# A nanobody against a YD repeat-containing protein

The starting design is a nanobody that rests its first two binding loops, CDR1 and CDR2, against strands and neighbouring loops of a YD repeat-containing protein from Antricoccus suffuscus.

Target sequence: MRTADTDATYYRTAATMAYPCGRLLRVTDDGTLAVYDQQQWRALGRAADVPDGAHAITAREASERVGQNA

Starting design: QVQLVESGGGSVQAGGSLRLSCAASGQISSIYYMGWFRQAPGKEREGVAALNTVISKTYYADSVKGRFTVSLDNAKNTVYLQMNSLKPEDTALYYCAALDATTTLPLRPSAYNYWGQGTQVTVSA

Folding the sequences together gives this model.
């Protein structure tokens, strides 16, 4: 039971010119908000900091996005 | 290699408003923070406002909270500083800055790697 995706919630941010597919965010069970960047999760803040334009995505979609960066 | 160009400075009477712009170009996809800093004559440069570009979280110096608003237009890669209720104490050279790393101190000038040329803001009594 576990893993980073057991109680984690994943999001994709809105598209921008620099990131046309958005960025991958994760909120883990302890309330930490992080972005996936260069094969690492980098902490940026707390769950309340998820931007309004972000959409929740499934753990499977998040895993596929991580695998594409591997 | 990020280039930053500020604009929008000028002279205004106390109580007035100005909007500064900072256009970013180059390798902007690596930028985590953009911020506004100011330096008055004889004083050290100080943080005014900053924005985390990934989560849009904003940070303000206490002296400007409620009066200044930082925002980002991702389509134009441009950060704005809306300055309302201006006071003579806001007179300074205003700089845009950018940072390509995470930080716990987004208003500290020493955290930032890229700097614009500055734009002058003068507020008369």

Residues are numbered sequentially along each chain, not by an antibody scheme. Every structure and outcome here comes from computer prediction, with no laboratory measurement behind it.

In CDR1, the binder's Ser29 lies against the target's Tyr19 and makes a backbone hydrogen bond with it, while the binder's Tyr32 reaches the target's Val35, Asp37 and Leu44. From CDR2, Val54 and Ile55 also meet the target's Leu44, and Lys57 pairs with the target's Asp49. The binder's framework residue Asn74 rests on the target's Thr16.

Each design makes one mutation in the binder's parent sequence, meaning the best design so far.

## CDR1, CDR2 and the target's strands

Ser56, in the binder's CDR2, has no lasting contact with the target. What is the predicted effect of S56E on binding? None. Glutamate finds no partner either, so its negative charge probably stays in solvent. The parent sequence is kept.

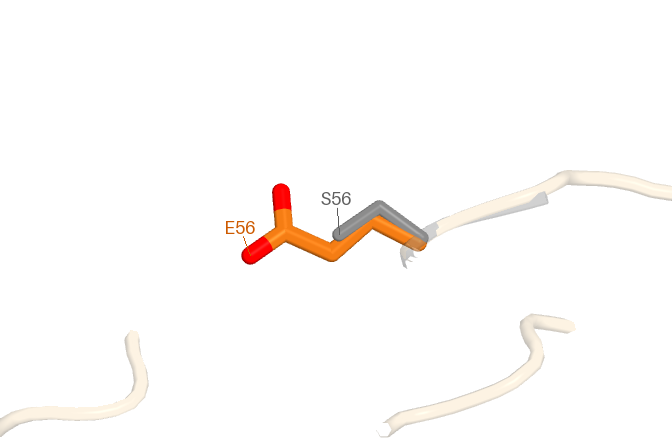
Close-up of S56E, with the old side chain gray and the new one orange; target residues would be blue, but none is near enough to draw. The close-ups each come from a single predicted structure, whose polar contacts are dashed; the text counts only contacts that most of the models share.

The binder's Ile31, in CDR1, also stays clear of the target. Would swapping in I31L improve predicted binding? No, it is a sideways move. Leucine, an isomer of isoleucine, makes no regular contact, and the binder's Val54 loses its contact with the target's Arg23 at no evident cost. Ile31 stays.

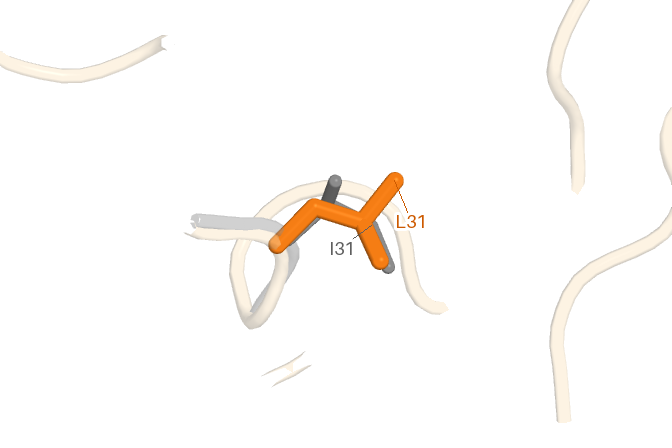
Close-up of I31L, with no target residue within drawing range.

The binder's Tyr32 lies against the target's Val35 and Leu44 and hydrogen-bonds to Asp37. Compared with the parent sequence, does Y32H improve modelled binding? No, it declines sharply, and the binder can no longer be placed with confidence. Histidine is shorter and more polar, and may be a poor partner for those two hydrophobic side chains.

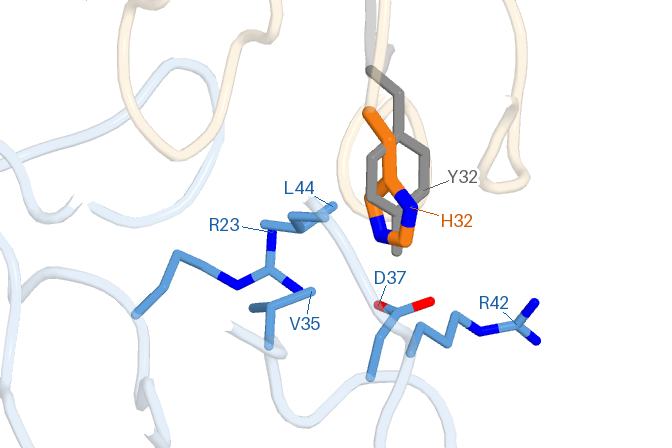
Close-up of Y32H with the target's Arg23, Val35, Asp37, Arg42 and Leu44.

In CDR2, the binder's Ile55 nestles against the target's Leu44, Asp49 and Pro51. Does predicted binding survive I55W intact? No, it weakens greatly, and no reliable arrangement of the complex emerges. Tryptophan is hydrophobic too, but its broad double ring is probably too large for the space.

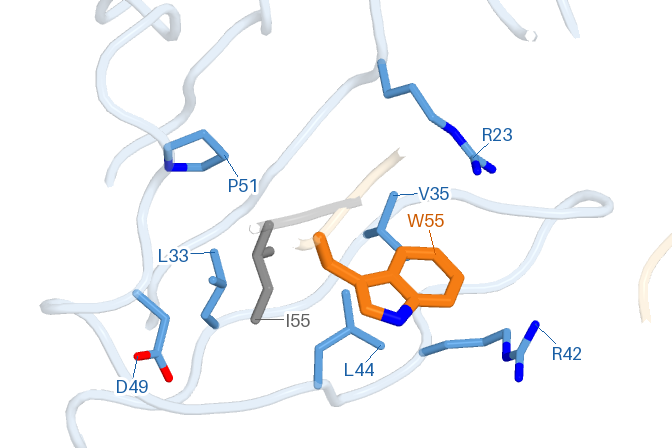
Close-up of I55W among target residues including Leu33, Leu44, Asp49 and Pro51.

Asn52, also in the binder's CDR2, only grazes the target's Leu44. How does N52F compare with the parent sequence? It is predicted to do far worse, and its position on the target becomes uncertain. Phenylalanine might seem a natural partner for leucine, but it may crowd the site or remove polar interactions that shape the loop.

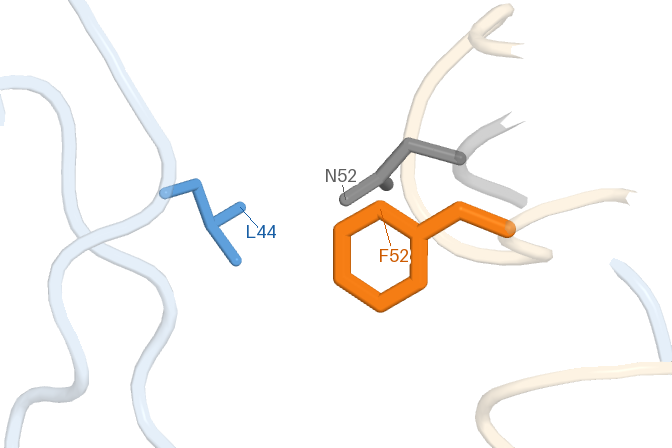
Close-up of N52F beside the target's Leu44.

## Across the three binding loops

Pro109, in the binder's CDR3, sits away from the interface. Would P109V tighten or loosen the modelled grip? Probably neither. Valine does not engage the target, and the backbone restraint of proline seems unimportant here. The mutation is not kept.

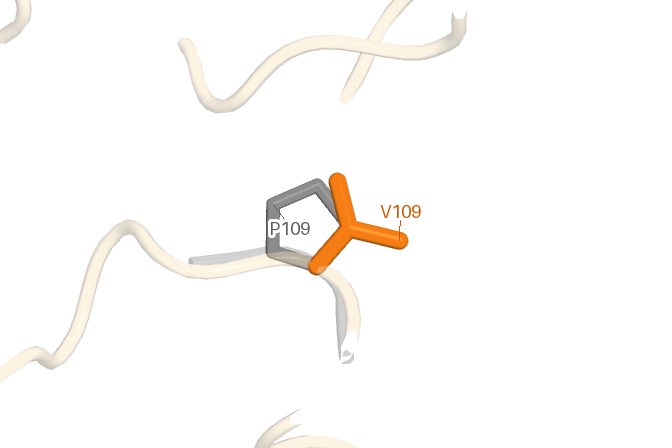
Close-up of P109V, with no target residue close enough to show.

Return to the binder's Asn52 and its light touch on the target's Leu44. What verdict describes the predicted effect of N52K? Decline. The drop is large, with no trustworthy placement of the binder. Lysine and phenylalanine differ in chemistry but both outsize asparagine, so restricted room may be part of the explanation.

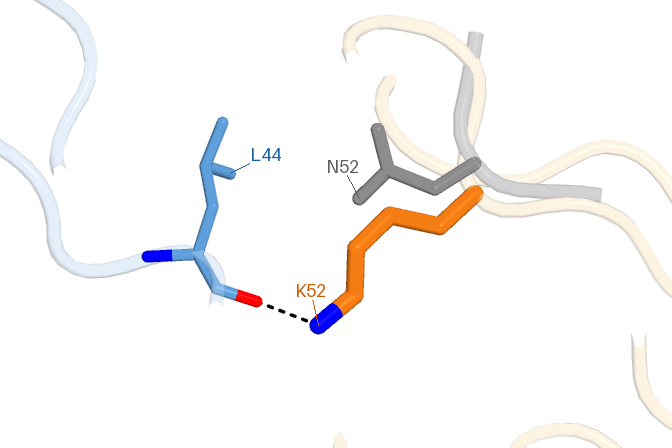
Close-up of N52K beside the target's Leu44.

The binder's Tyr32 covers the target's Val35 and Leu44 and bonds to the acidic Asp37. Would trading the parent sequence for Y32K improve predicted binding? No, it is a major setback, leaving the complex poorly defined. Lysine could in principle pair with Asp37, but it would bring a charge close to hydrophobic residues and to the target's positive Arg23 and Arg42.

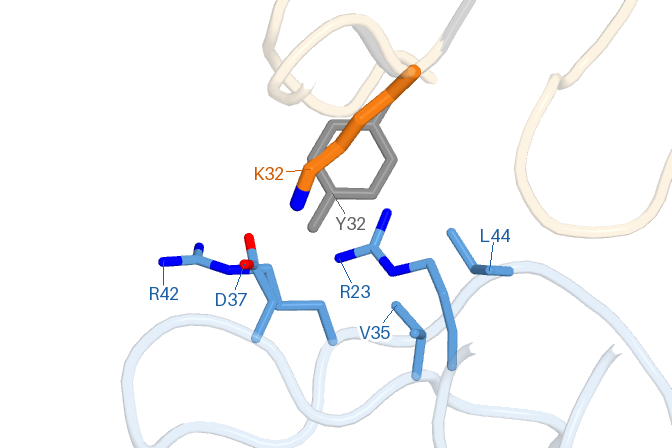
Y32K laid onto the earlier design's pose, with the target's Arg23, Val35, Asp37, Arg42 and Leu44.

Threonine is a little smaller than the binder's Asn52, which skims the target's Leu44. Is modelled binding better with N52T? No, it declines, though less steeply than with the larger replacements, and the pose is again uncertain. Bulk cannot be the whole story. Asparagine's particular shape and hydrogen bonding may support CDR2, although its faint target contact cannot establish that.

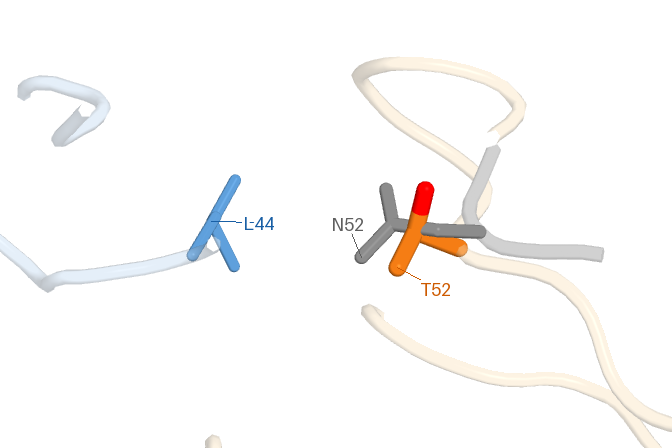
Close-up of N52T beside the target's Leu44.

The binder's Ile55 touches the target's Asp49 as well as Leu44 and Pro51. Does computed binding come through I55K intact? No, it weakens severely, with no dependable pose. Any attraction to Asp49 apparently fails to repay replacing a branched hydrocarbon with a flexible, charged chain. The starting design remains the parent sequence.

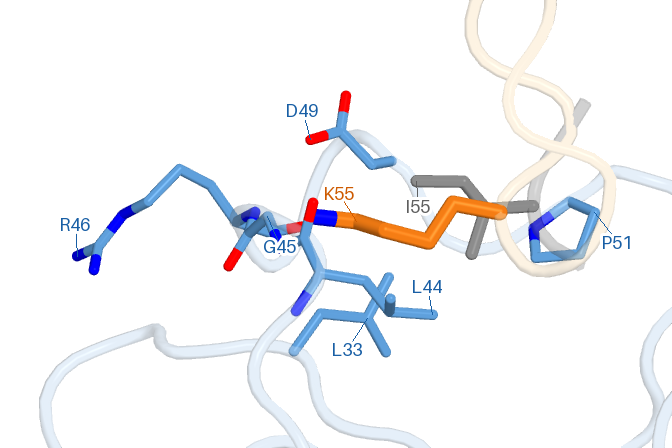
I55K laid onto the earlier design's pose, with target residues including Leu33, Leu44, Asp49 and Pro51.

## CDR2 and the target's Asp49

Thr53, in the binder's CDR2, makes no persistent contact with the target. How does T53I measure up against the parent sequence? It is predicted to do better, and becomes the new parent sequence. Isoleucine makes no persistent contact either, so the contacts do not explain the gain. It keeps threonine's branching while adding hydrophobic bulk, which might help settle the loop.

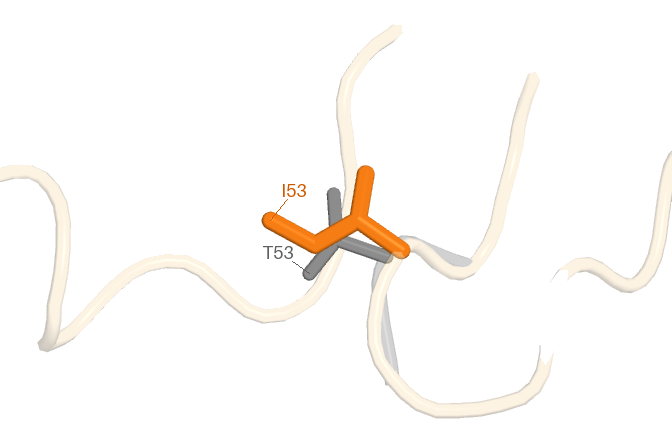
Close-up of T53I, with no target residue near enough to draw.

With Ile53 in place, the binder's Ser56 is still free of the target. Would S56E now tighten or loosen the predicted grip? Most likely neither. Glutamate again has no partner, suggesting a tolerant position in both backgrounds. Serine stays.

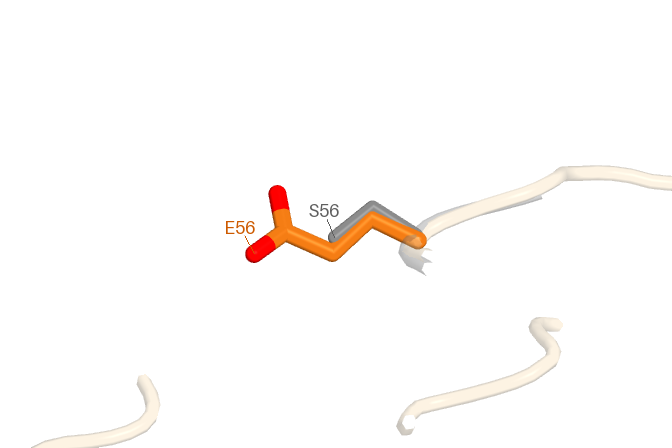
Close-up of S56E, again with no target residue in range.

The binder's Lys57 lies against the target's Asp49 and forms a salt bridge with it. What does K57N mean for predicted binding? Decline. The loss is large, and the binder has no convincing placement. Short, neutral asparagine cannot form a salt bridge, which suggests that this charge pair anchors CDR2.

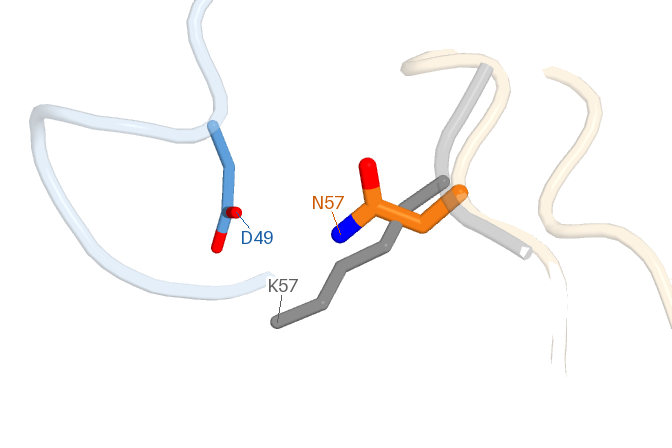
Close-up of K57N with the target's Asp49.

## CDR3 and the beginning of CDR1

In CDR3, the binder's Thr102 brushes the target's Arg42, Ala43 and Leu44. Would switching to T102S improve modelled binding? No, it is a setback. Serine still brushes Ala43 and Leu44 but no longer Arg42. Threonine's extra methyl group may help fill the edge of the interface, so it stays.

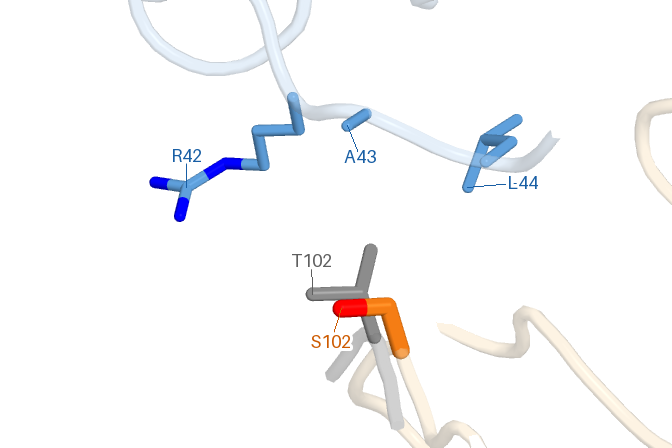
Close-up of T102S with the target's Arg42, Ala43 and Leu44.

The binder's Ile28, in CDR1, has no regular partner on the target. Does I28Y improve on the parent sequence's predicted binding? No, binding declines. Tyrosine just reaches the target's Ala18, a contact that does not explain the loss. The large ring may suit the loop less well than isoleucine, which is retained.

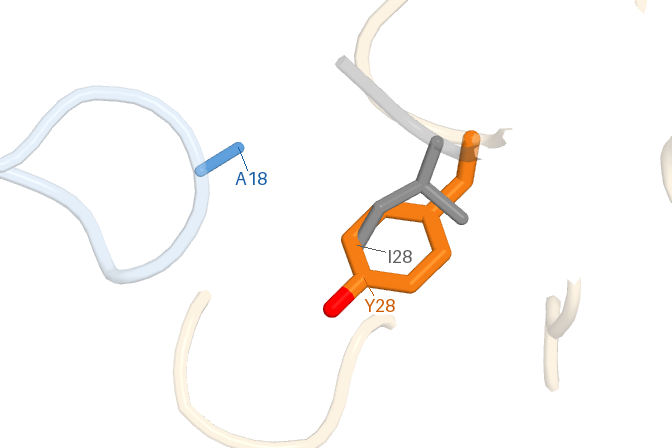
Close-up of I28Y with the target's Ala18.

Thr104, in the binder's CDR3, keeps no hold on the target. Does predicted binding survive T104S? Yes, essentially intact. Serine makes no contact either, so the methyl group that mattered at position 102 seems dispensable here. The parent sequence is unchanged.

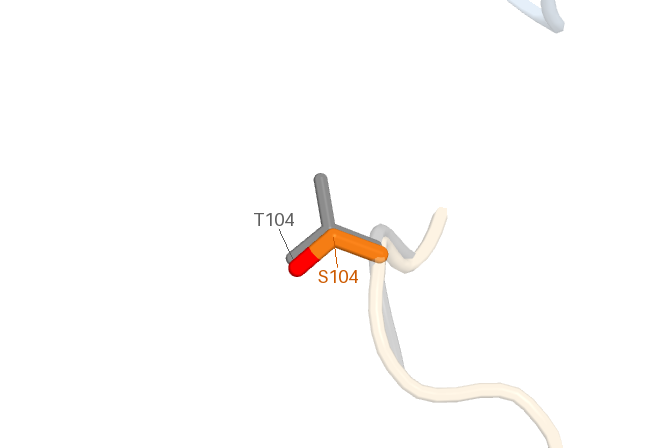
Close-up of T104S, with no target residue close enough to appear.

## The side chains facing the target's Leu44

In the current parent sequence, the binder's Ile55 sits against the target's Leu33, Leu44 and Pro51. How does I55V compare? It is predicted to do worse. Valine, one carbon shorter, keeps Pro51 but loses both leucines. Together with the tryptophan and lysine designs, this suggests a hydrophobic site closely matched to isoleucine.

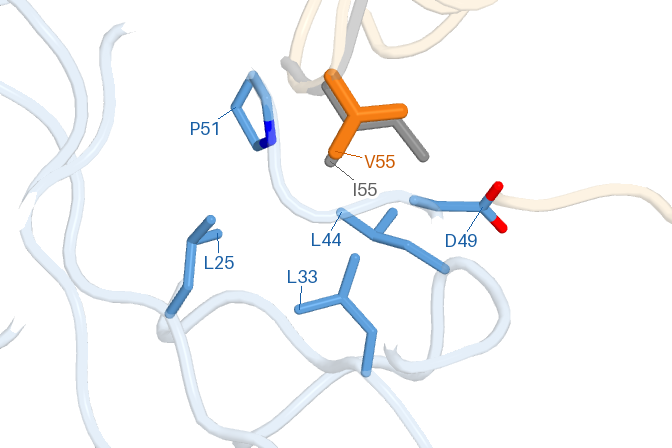
Close-up of I55V with the target's Leu25, Leu33, Leu44, Asp49 and Pro51.

The binder's Tyr32 now rests against the target's Val35, Asp37 and Leu44, still hydrogen-bonding to Asp37. Would Y32Q tighten or loosen the computed grip? Loosen it. Glutamine keeps only Leu44. The binder's Ser30 gains a hydrogen bond to the target's Gln38, and its Ile31 and Met34 reach the target's Met17. However, its Ile55 loses the target's Leu33 and Leu44, and its Lys57 no longer nestles against Asp49. The gains around CDR1 apparently cannot offset these losses, and the mutation is dropped.

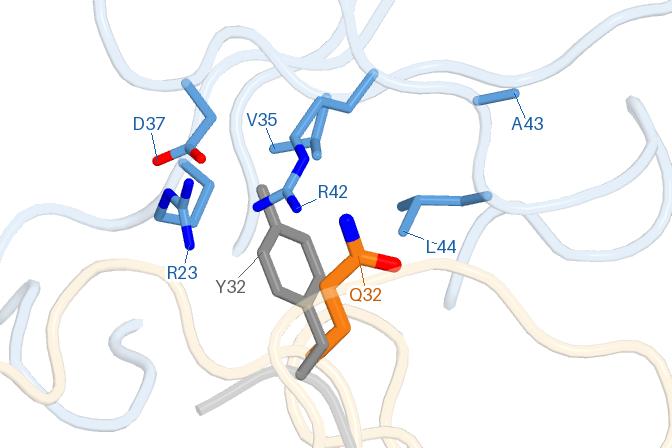
Close-up of Y32Q with target residues including Val35, Asp37, Arg42 and Leu44.

The binder therefore still has Tyr32, with its hydrogen bond to the target's Asp37 and its contacts with Val35 and Leu44. Which word sums up the predicted effect of Y32L? Improvement. Leucine only skims the target's Arg23, Asp37, Arg42 and Leu44, but the binder's Ile28 now meets the target's Met17 and Ala18, and its Ile31 meets Met17. A smaller nonpolar residue may let CDR1 settle closer without disturbing CDR2, which polar histidine, lysine and glutamine seem unable to achieve. The mutation is kept.

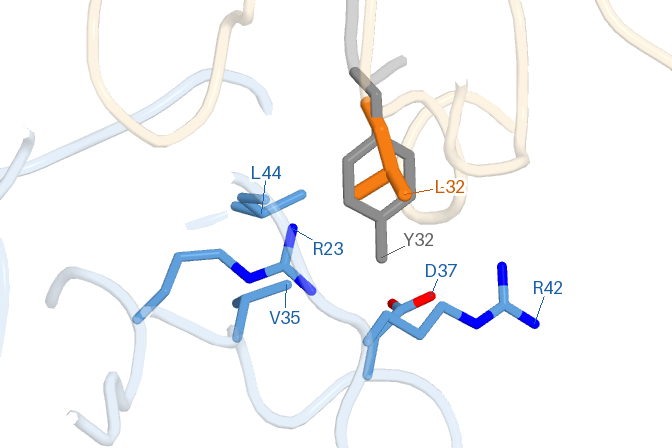
Close-up of Y32L with the target's Arg23, Val35, Asp37, Arg42 and Leu44.

## The interface as a whole

The best design combines T53I and Y32L. It is predicted to bind far better than the starting design, with moderate confidence in the modelled interface.

Final design: QVQLVESGGGSVQAGGSLRLSCAASGQISSILYMGWFRQAPGKEREGVAALNIVISKTYYADSVKGRFTVSLDNAKNTVYLQMNSLKPEDTALYYCAALDATTTLPLRPSAYNYWGQGTQVTVSA

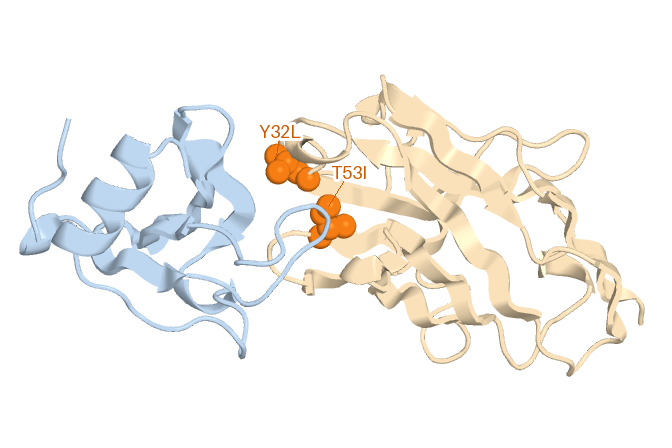
The final complex, with the target pale blue, the binder pale orange and the side chains changed by T53I and Y32L as orange spheres.

The predictions favor a binder that holds two areas of the target. One centres on the target's Met17, now surrounded by the binder's hydrophobic Ile28, Ile31, Met34, Ile53 and Leu72, along with Asn74 and Asn77. The binder's Asn74 also hydrogen-bonds to the backbone of the target's Ala15 and Met17, and its Ser29 keeps the backbone bond with the target's Tyr19. Most of these contacts are untested individually.

The other area is the target's hydrophobic surface of Leu33, Val35, Leu44 and Pro51, covered by the binder's Val54 and Ile55. Here the predictions favor isoleucine at binder position 55, lysine at 57 to pair with the target's Asp49, asparagine at 52 and threonine at 102. At binder position 32, they prefer nonpolar leucine even at the cost of tyrosine's hydrogen bond.

Binder positions 56, 104 and 109 tolerate the mutations tried. The predictions argue against histidine, lysine or glutamine at 32, tyrosine at 28, replacing Asn52, enlarging, shortening or charging Ile55, and giving up the salt bridge at Lys57.